Mutating a minibinder against Pseudomonas chorismate mutase

The target is chorismate mutase from Pseudomonas.

Target sequence: MSGDELGLLRNEIDSLDEEIIRILALRFVATSKVGAIKAAQSLDAVDPSREAAQAQRYAVLAAQYGVGTELVQKVFRAVIDEAVENHKAIRNSTPL

Starting binder sequence: MSEKKKKVLEALERLKKRAKEIGQDDLAKLAEKMIDEINSGPNIFEQANMSYNYLSEIGEKIKEKGIKDKELKKLVAELFKELDKYVDEELFNN

This is the structural model for those sequences.
Amino acid sequence: MSGDELGLLRNEIDSLDEEIIRILALRFVATSKVGAIKAAQSLDAVDPSREAAQAQRYAVLAAQYGVGTELVQKVFRAVIDEAVENHKAIRNSTPL
Amino acid sequence: MSEKKKKVLEALERLKKRAKEIGQDDLAKLAEKMIDEINSGPNIFEQANMSYNYLSEIGEKIKEKGIKDKELKKLVAELFKELDKYVDEELFNN
Repeated sequence: MSGDELGLLRNEIDSLDEEIIRILALRFVATSKVGAIKAAQSLDAVDPSREAAQAQRYAVLAAQYGVGTELVQKVFRAVIDEAVENHKAIRNSTPL
Repeated sequence: MSEKKKKVLEALERLKKRAKEIGQDDLAKLAEKMIDEINSGPNIFEQANMSYNYLSEIGEKIKEKGIKDKELKKLVAELFKELDKYVDEELFNN
């Protein structure tokens, strides 16, 4: 196997990793915007039906794309927890 | 600076001023943090994420404190509108 073939695959992996990180950043912007919309429209913060539907959607997509369902659930749990923690850090910041 | 960035900062100054007028210094401080983020954040993803989170916290504090000031609530809605335009332009060149 030539080193050029391995190098091209490593470049492809690096490009996919970059795209994953970029999409994750966009997702954080979108979830933060939801909170801001609720503030602007004086809406209640929590929609339990949305959360249940989202969990089901992750399981369906995991199956559709052949990615382990437990892995997908674990990844999105970490992502959601981080978004919550980022907002919590603002709420718990030191006195101004 | 872009026109949309200028409008965000102007909306933030109006919100900060109104918050001070009604004795809500913690809301004015959150607005100040948003001003700092818009001016000094290292990239649009951080600026958007942090600014939306600060705006969310302002809304939560208004609800938690039972603040009834209609002008303050109007300024929050106007700030979101300008912030959304600015973020959309910076992320998607719109």

Every structure and binding outcome here is a computed prediction, not a laboratory measurement.

Could Y52R/A77F give the binder a tighter hold on the target?

Result: No, a far looser hold is predicted. In the starting design, Y52 on the binder's third helix lies against target V29, S32, K33 and A36, while binder A77 only grazes target A40. The variant cannot be placed reliably. Arginine may be repelled by target K33, or phenylalanine may crowd A40. The starting design remains the reference, the best so far.

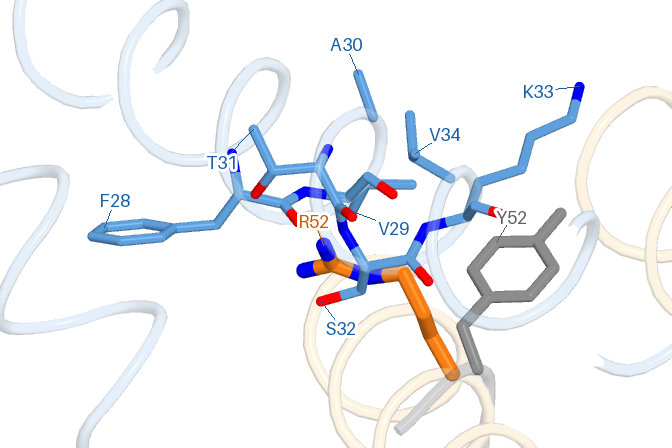
Y52R, overlaid on the earlier pose beside target F28 through V34, with the old side chain gray, the new one orange and target residues blue. These views use one predicted model apiece and draw its polar contacts as dashes; the text counts only contacts that most of the models share.

After N49K/F80L, does the binder bind the target more or less avidly?

Result: More avidly, the prediction suggests. Binder position 49 trades a hydrogen bond to target S32 for packing against F28, whose ring may suit lysine's long carbon chain. On the fourth helix, L80 keeps only target I37, where phenylalanine also met K33, A36 and A40. Either mutation could be responsible, and both enter the reference.

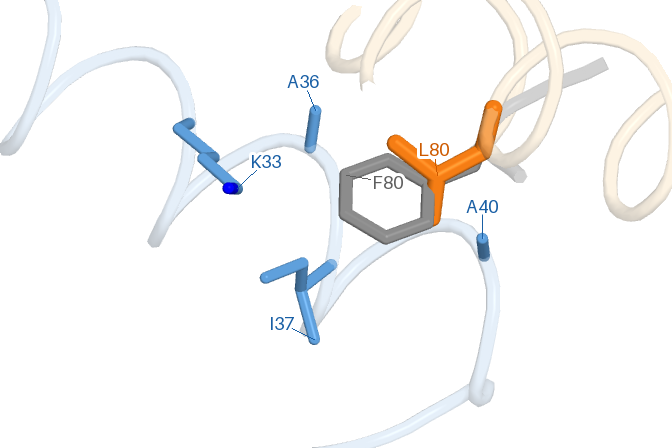
F80L beside target K33, A36, I37 and A40.

What happens to binding when the binder carries G59A/D88G?

Result: Predicted binding deteriorates. Alanine rests on target A39, which glycine only brushed, and position 88 has no lasting contact either way. Elsewhere, new packing appears, but binder L55 and K61 lose target A36 and T94, and binder K63 loses its salt bridge to target D44. Those losses may outweigh the gains, and glycine may destabilize the fourth helix.

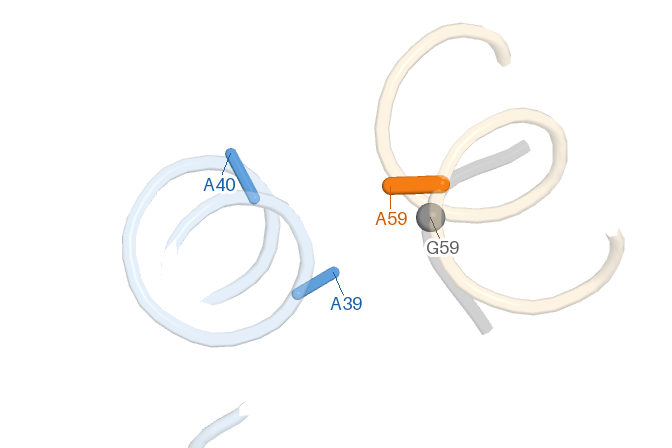
G59A beside target A39 and A40.

Is binding worse or better with E57N/L80Q?

Result: Worse, as modelled. Binder position 57 still touches target I90 and R91, but neutral asparagine gives up the salt bridge to R91. Glutamine at 80 only skims target I37, where leucine packed. A polar amide is plausibly a poor partner for that greasy patch.

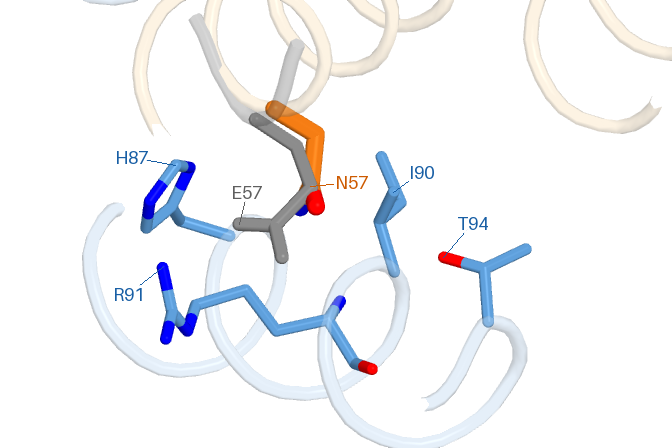
E57N beside target H87, I90, R91 and T94.

Is the F45Y/Y52F/S56L/G59H variant a stronger binder than the reference?

Result: Yes, it is predicted to be stronger. Leucine at 56 replaces a hydrogen bond to the target's G35 backbone with packing against G35, A36 and H87. Histidine at 59 covers target A39 and A40, where glycine offered almost nothing. Binder Y45 keeps target A25 and L26, while F52 holds target S32 and K33 but lets go of V29 and A36. Filling space over small target residues may explain the gain, though no mutation is isolated. All four carry forward.

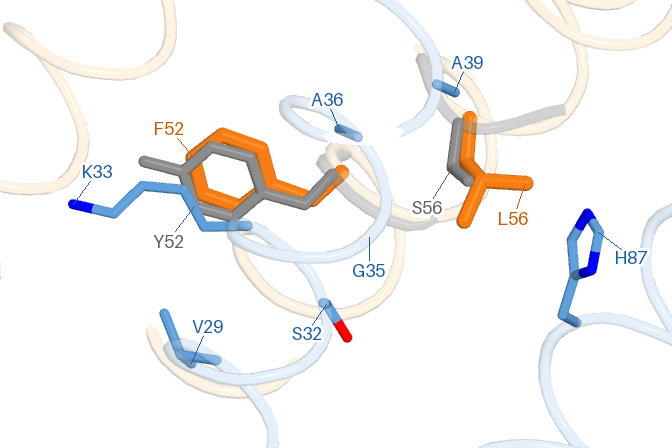
Y52F and S56L among target V29, S32, K33, G35, A36, A39 and H87.

Could L30Y/Y45M/A48W/F52E tighten the binder's hold?

Result: No, the computed hold is far looser, and no trustworthy complex emerges. In the reference, binder L30 meets target T94, Y45 meets A25 and L26, A48 meets V29, and F52 meets S32 and K33. Tryptophan may not fit where alanine did, and burying glutamate in place of a ring is probably costly.

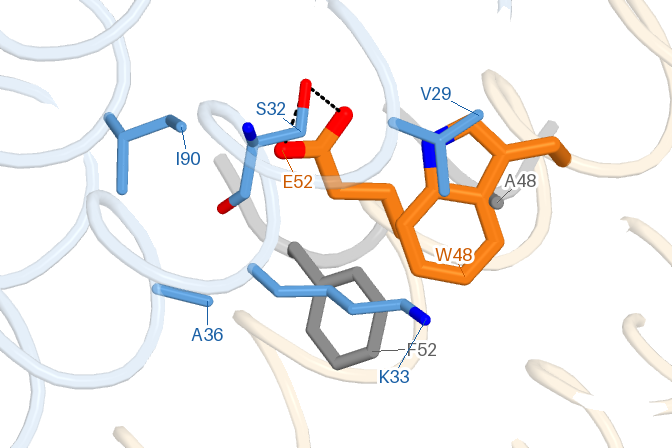
F52E and A48W with target V29, S32, K33, A36 and I90.

After D25S/K33F/K49I/L80I, does the binder bind more or less avidly?

Result: Less avidly, by prediction. Binder F33 adds target P95 to its T94 contact, I49 adds target V29 to F28, and position 25 stays off the interface. However, I80 grazes only target A40, where leucine also brushed A36 and I37, and binder N53 loses its hydrogen bond to target S32. The extra hydrophobic contact apparently fails to compensate.

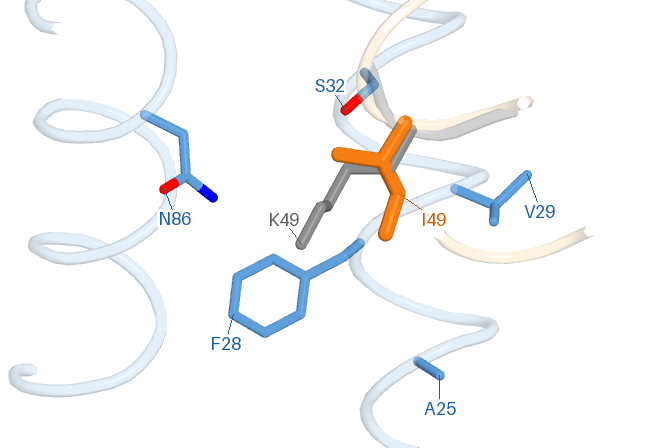
K49I beside target A25, F28, V29, S32 and N86.

What happens to binding with F52M/E60L?

Result: It is expected to deteriorate. Methionine touches target S32 and K33 just as phenylalanine did, and position 60 remains in glancing contact with target A39 and R91. The contacts leave the decline unexplained, though a flexible chain may fit less snugly than a flat ring.

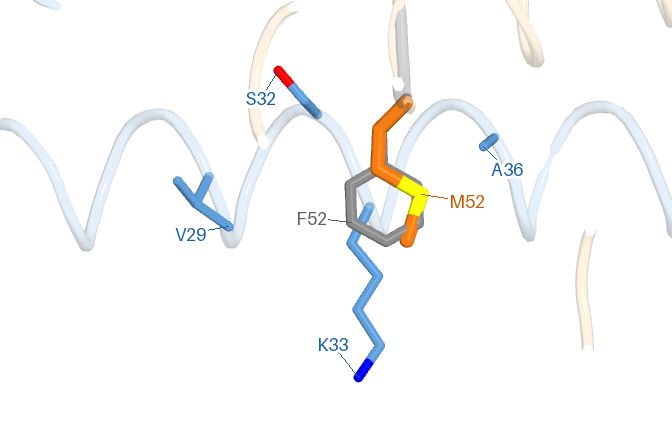
F52M beside target V29, S32, K33 and A36.

Is binding worse or better with Y45R/E57L?

Result: Neither; the prediction is about unchanged. Arginine at 45 still lies on target A25 and L26. Leucine at 57 forfeits a hydrogen bond to target H87 and the R91 salt bridge, but packs against R91, T94 and L96. Binder N53 and E60 pick up hydrogen bonds to H87, perhaps balancing the exchange. Neither mutation is kept.

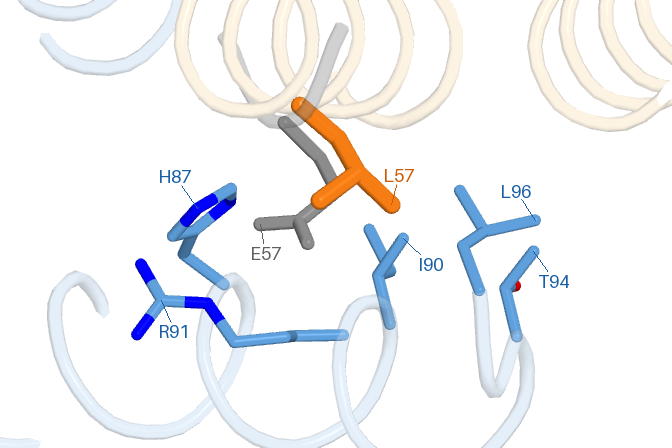
E57L beside target H87, I90, R91, T94 and L96.

Is the K29R/L56M variant a stronger binder than the reference?

Result: No, it is modelled as roughly equivalent. Binder R29 forms a hydrogen bond to the backbone of target P95, which lysine scarcely reached. Methionine at 56 preserves leucine's contacts with target G35, A36 and H87, suggesting that either hydrophobic side chain serves. The reference stands.

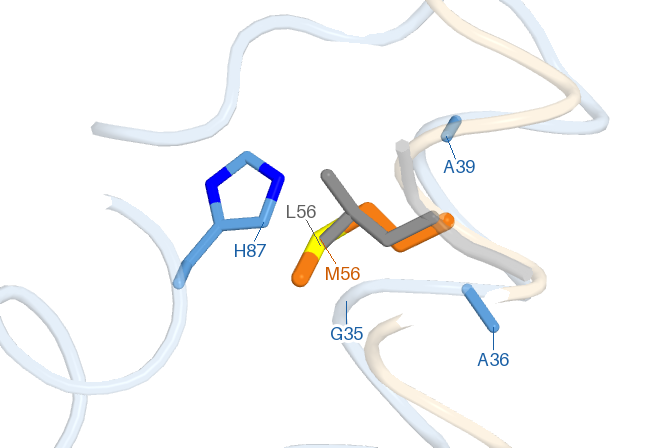
L56M beside target G35, A36, A39 and H87.

Could K49N/N53Q/L56S/H59G give the binder a tighter hold?

Result: No, a looser hold is predicted. Three of these mutations restore starting residues. Binder N49 still touches target F28, but S56 loses packing against target G35 and H87 while regaining its backbone hydrogen bond, and G59 largely uncovers target A39 and A40. Glutamine at 53 also drops the hydrogen bond to target S32. Thinner coverage of this target helix is a likely cause.

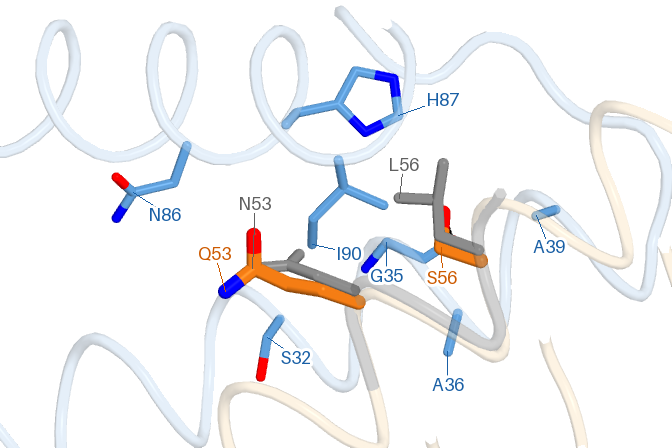
L56S and N53Q among target S32, G35, A36, A39, N86, H87 and I90.

After Y45V/L56N, does the binder bind more or less avidly?

Result: Far less avidly, as computed, with no dependable arrangement of the two proteins. Valine may be too short to replace tyrosine against target A25 and L26, and it favors helices only weakly. Asparagine puts a polar group where leucine nestled against target G35, A36 and H87.

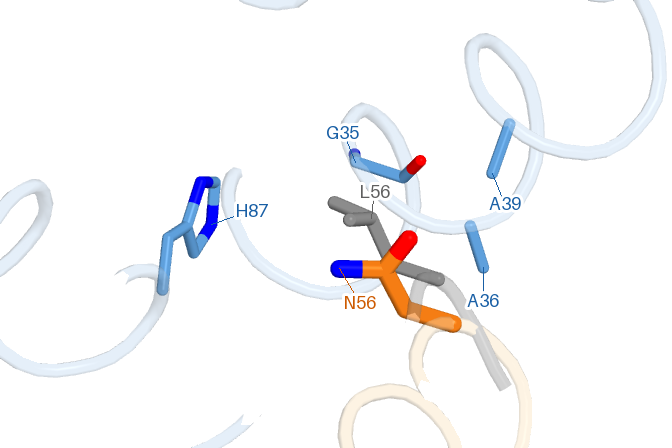
L56N beside target G35, A36, A39 and H87.

What happens to binding when the binder carries A48G/E57D?

Result: Predicted binding stays about level. Glycine retains only a trace of alanine's contact with target V29, though binder F52 now reaches that residue. The shorter aspartate loses glutamate's bonds to target H87 and R91, again suggesting they are dispensable. The reference is unchanged.

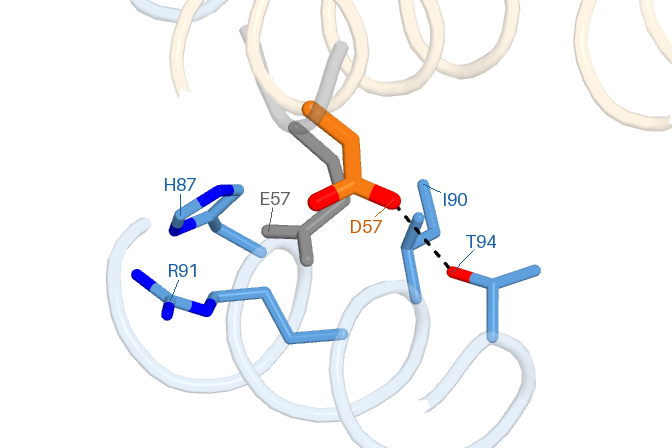
E57D beside target H87, I90, R91 and T94.

Is binding worse or better with F52S/L91M?

Result: Far worse in the prediction, which finds no convincing placement. Serine removes the ring that covered target S32 and K33. Replacing binder L91, which sat on target L26, with methionine is chemically milder, so the missing ring is the likelier cause.

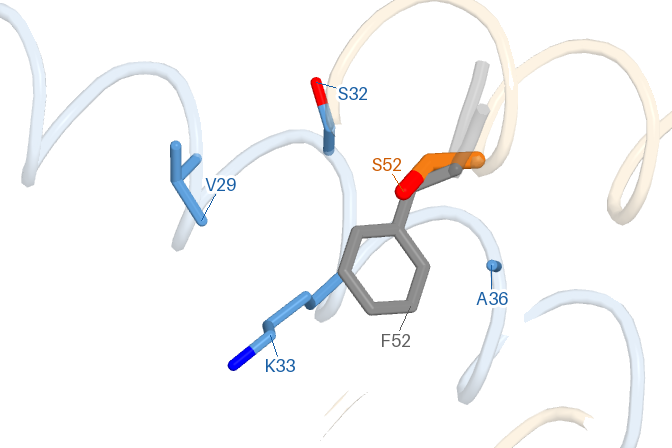
F52S beside target V29, S32, K33 and A36.

Is the V8A/K49E/K61R/D84V variant a stronger binder than the reference?

Result: No, it is predicted to be far weaker, and its position on the target is uncertain. Valine cannot keep binder D84's salt bridge to target K33, and glutamate at 49 would bring a negative charge to the ring of target F28. Binder V8 had no stable target contact, and K61 only brushed target T94. The blame cannot be pinned on one mutation.

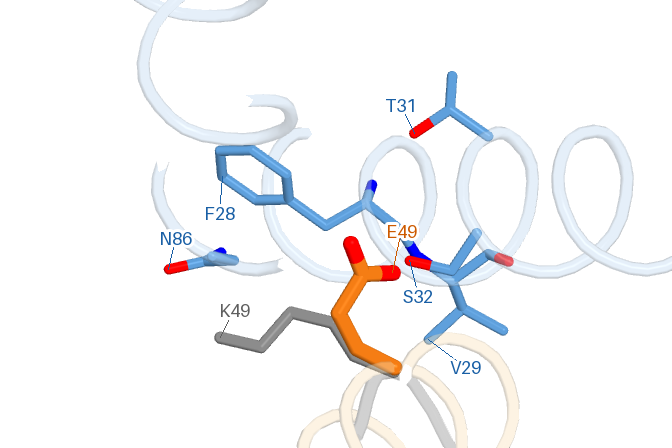
K49E, overlaid on the earlier pose beside target F28, V29, T31, S32 and N86.

Could L55I/K61R tighten the binder's hold?

Result: Yes, a tighter hold is predicted. Isoleucine at 55 meets target A36, where leucine had no lasting contact, although binder L56 slips off G35 and A36. Arginine at 61 turns a glancing touch into hydrogen bonds with the backbone of target R91 and T94, plus packing against T94 and L96. Binder K33 also gains hydrogen bonds to target S93 and T94. Arginine's several donors plausibly suit this loop's exposed backbone, though they did not rescue the previous variant. Both mutations join the reference.

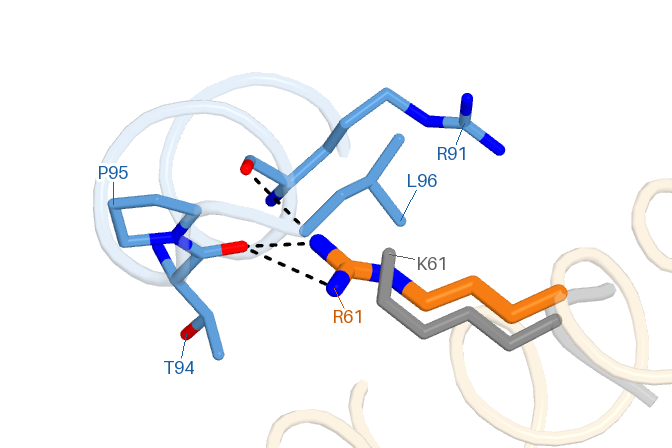
K61R beside target R91, T94, P95 and L96.

After F52Y/R61M, does the binder bind more or less avidly?

Result: Less avidly, the prediction suggests. Tyrosine keeps phenylalanine's contacts and adds target V29. Methionine, however, cannot make arginine's hydrogen bonds and merely grazes target L96, while binder K33 lets go of target S93. Losing that network seems the likelier explanation.

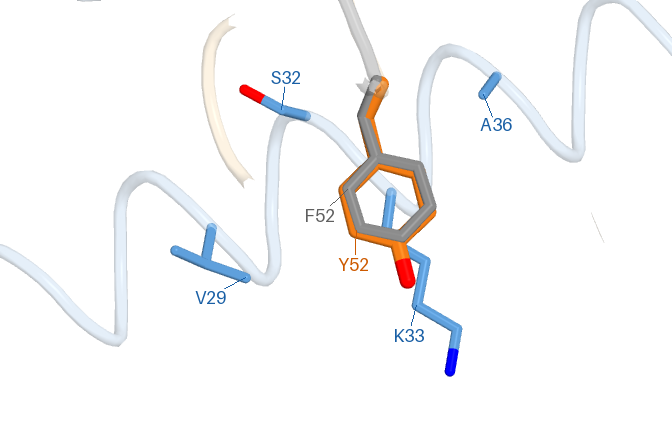
F52Y beside target V29, S32, K33 and A36.

What happens to binding with F52L/L91Q?

Result: Modelled binding deteriorates. Leucine at 52 keeps target S32 and K33 but loses A36, as does binder I55. Glutamine at 91 touches target V29 as well as L26, but sets a polar group against two hydrophobic ones. A new salt bridge from binder D88 to target K33 appears not to make up the difference.

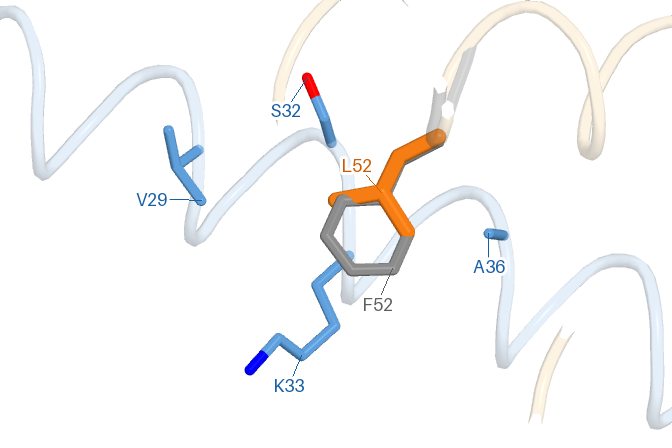
F52L beside target V29, S32, K33 and A36.

The best design overall carries F45Y/N49K/Y52F/L55I/S56L/G59H/K61R/F80L. It is predicted to bind far better than the start, with a confidently modelled interface.

Final binder sequence: MSEKKKKVLEALERLKKRAKEIGQDDLAKLAEKMIDEINSGPNIYEQAKMSFNYILEIHERIKEKGIKDKELKKLVAELLKELDKYVDEELFNN

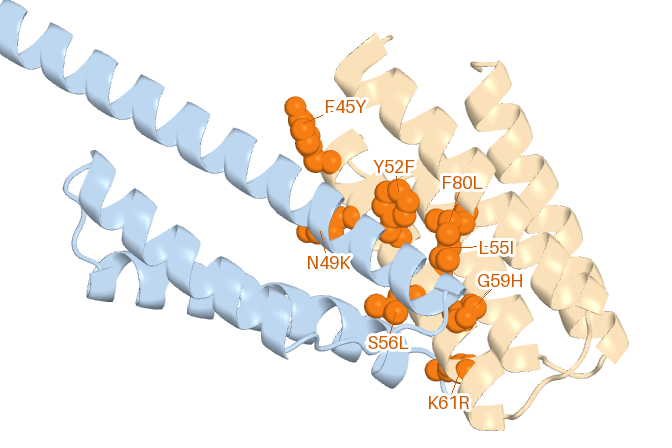
The whole final complex, with the target pale blue, the binder pale orange and side chains that differ from the start as orange spheres.

Because the mutations come in groups, the target's preferences are inferences. The predictions favor an interface carried by the binder's third helix, with an aromatic ring at 52 over target S32, K33 and A36. Around it, they favor leucine or methionine at 56, isoleucine at 55, histidine at 59 over target A39 and A40, lysine at 49 against target F28, and a large side chain at 45. Leucines at 80 and 91 add hydrophobic support from the fourth helix.

The favored polar contacts run from binder R61 and K33 to the target's terminal loop, from binder N53 to target S32, and from binder D84 to target K33. Binder position 57 looks more forgiving. The predictions argue against charged, small or other non-aromatic residues at 52, small polar ones at 56, and, more tentatively, bulk at 48, an acid at 49 and glutamine at 80 or 91.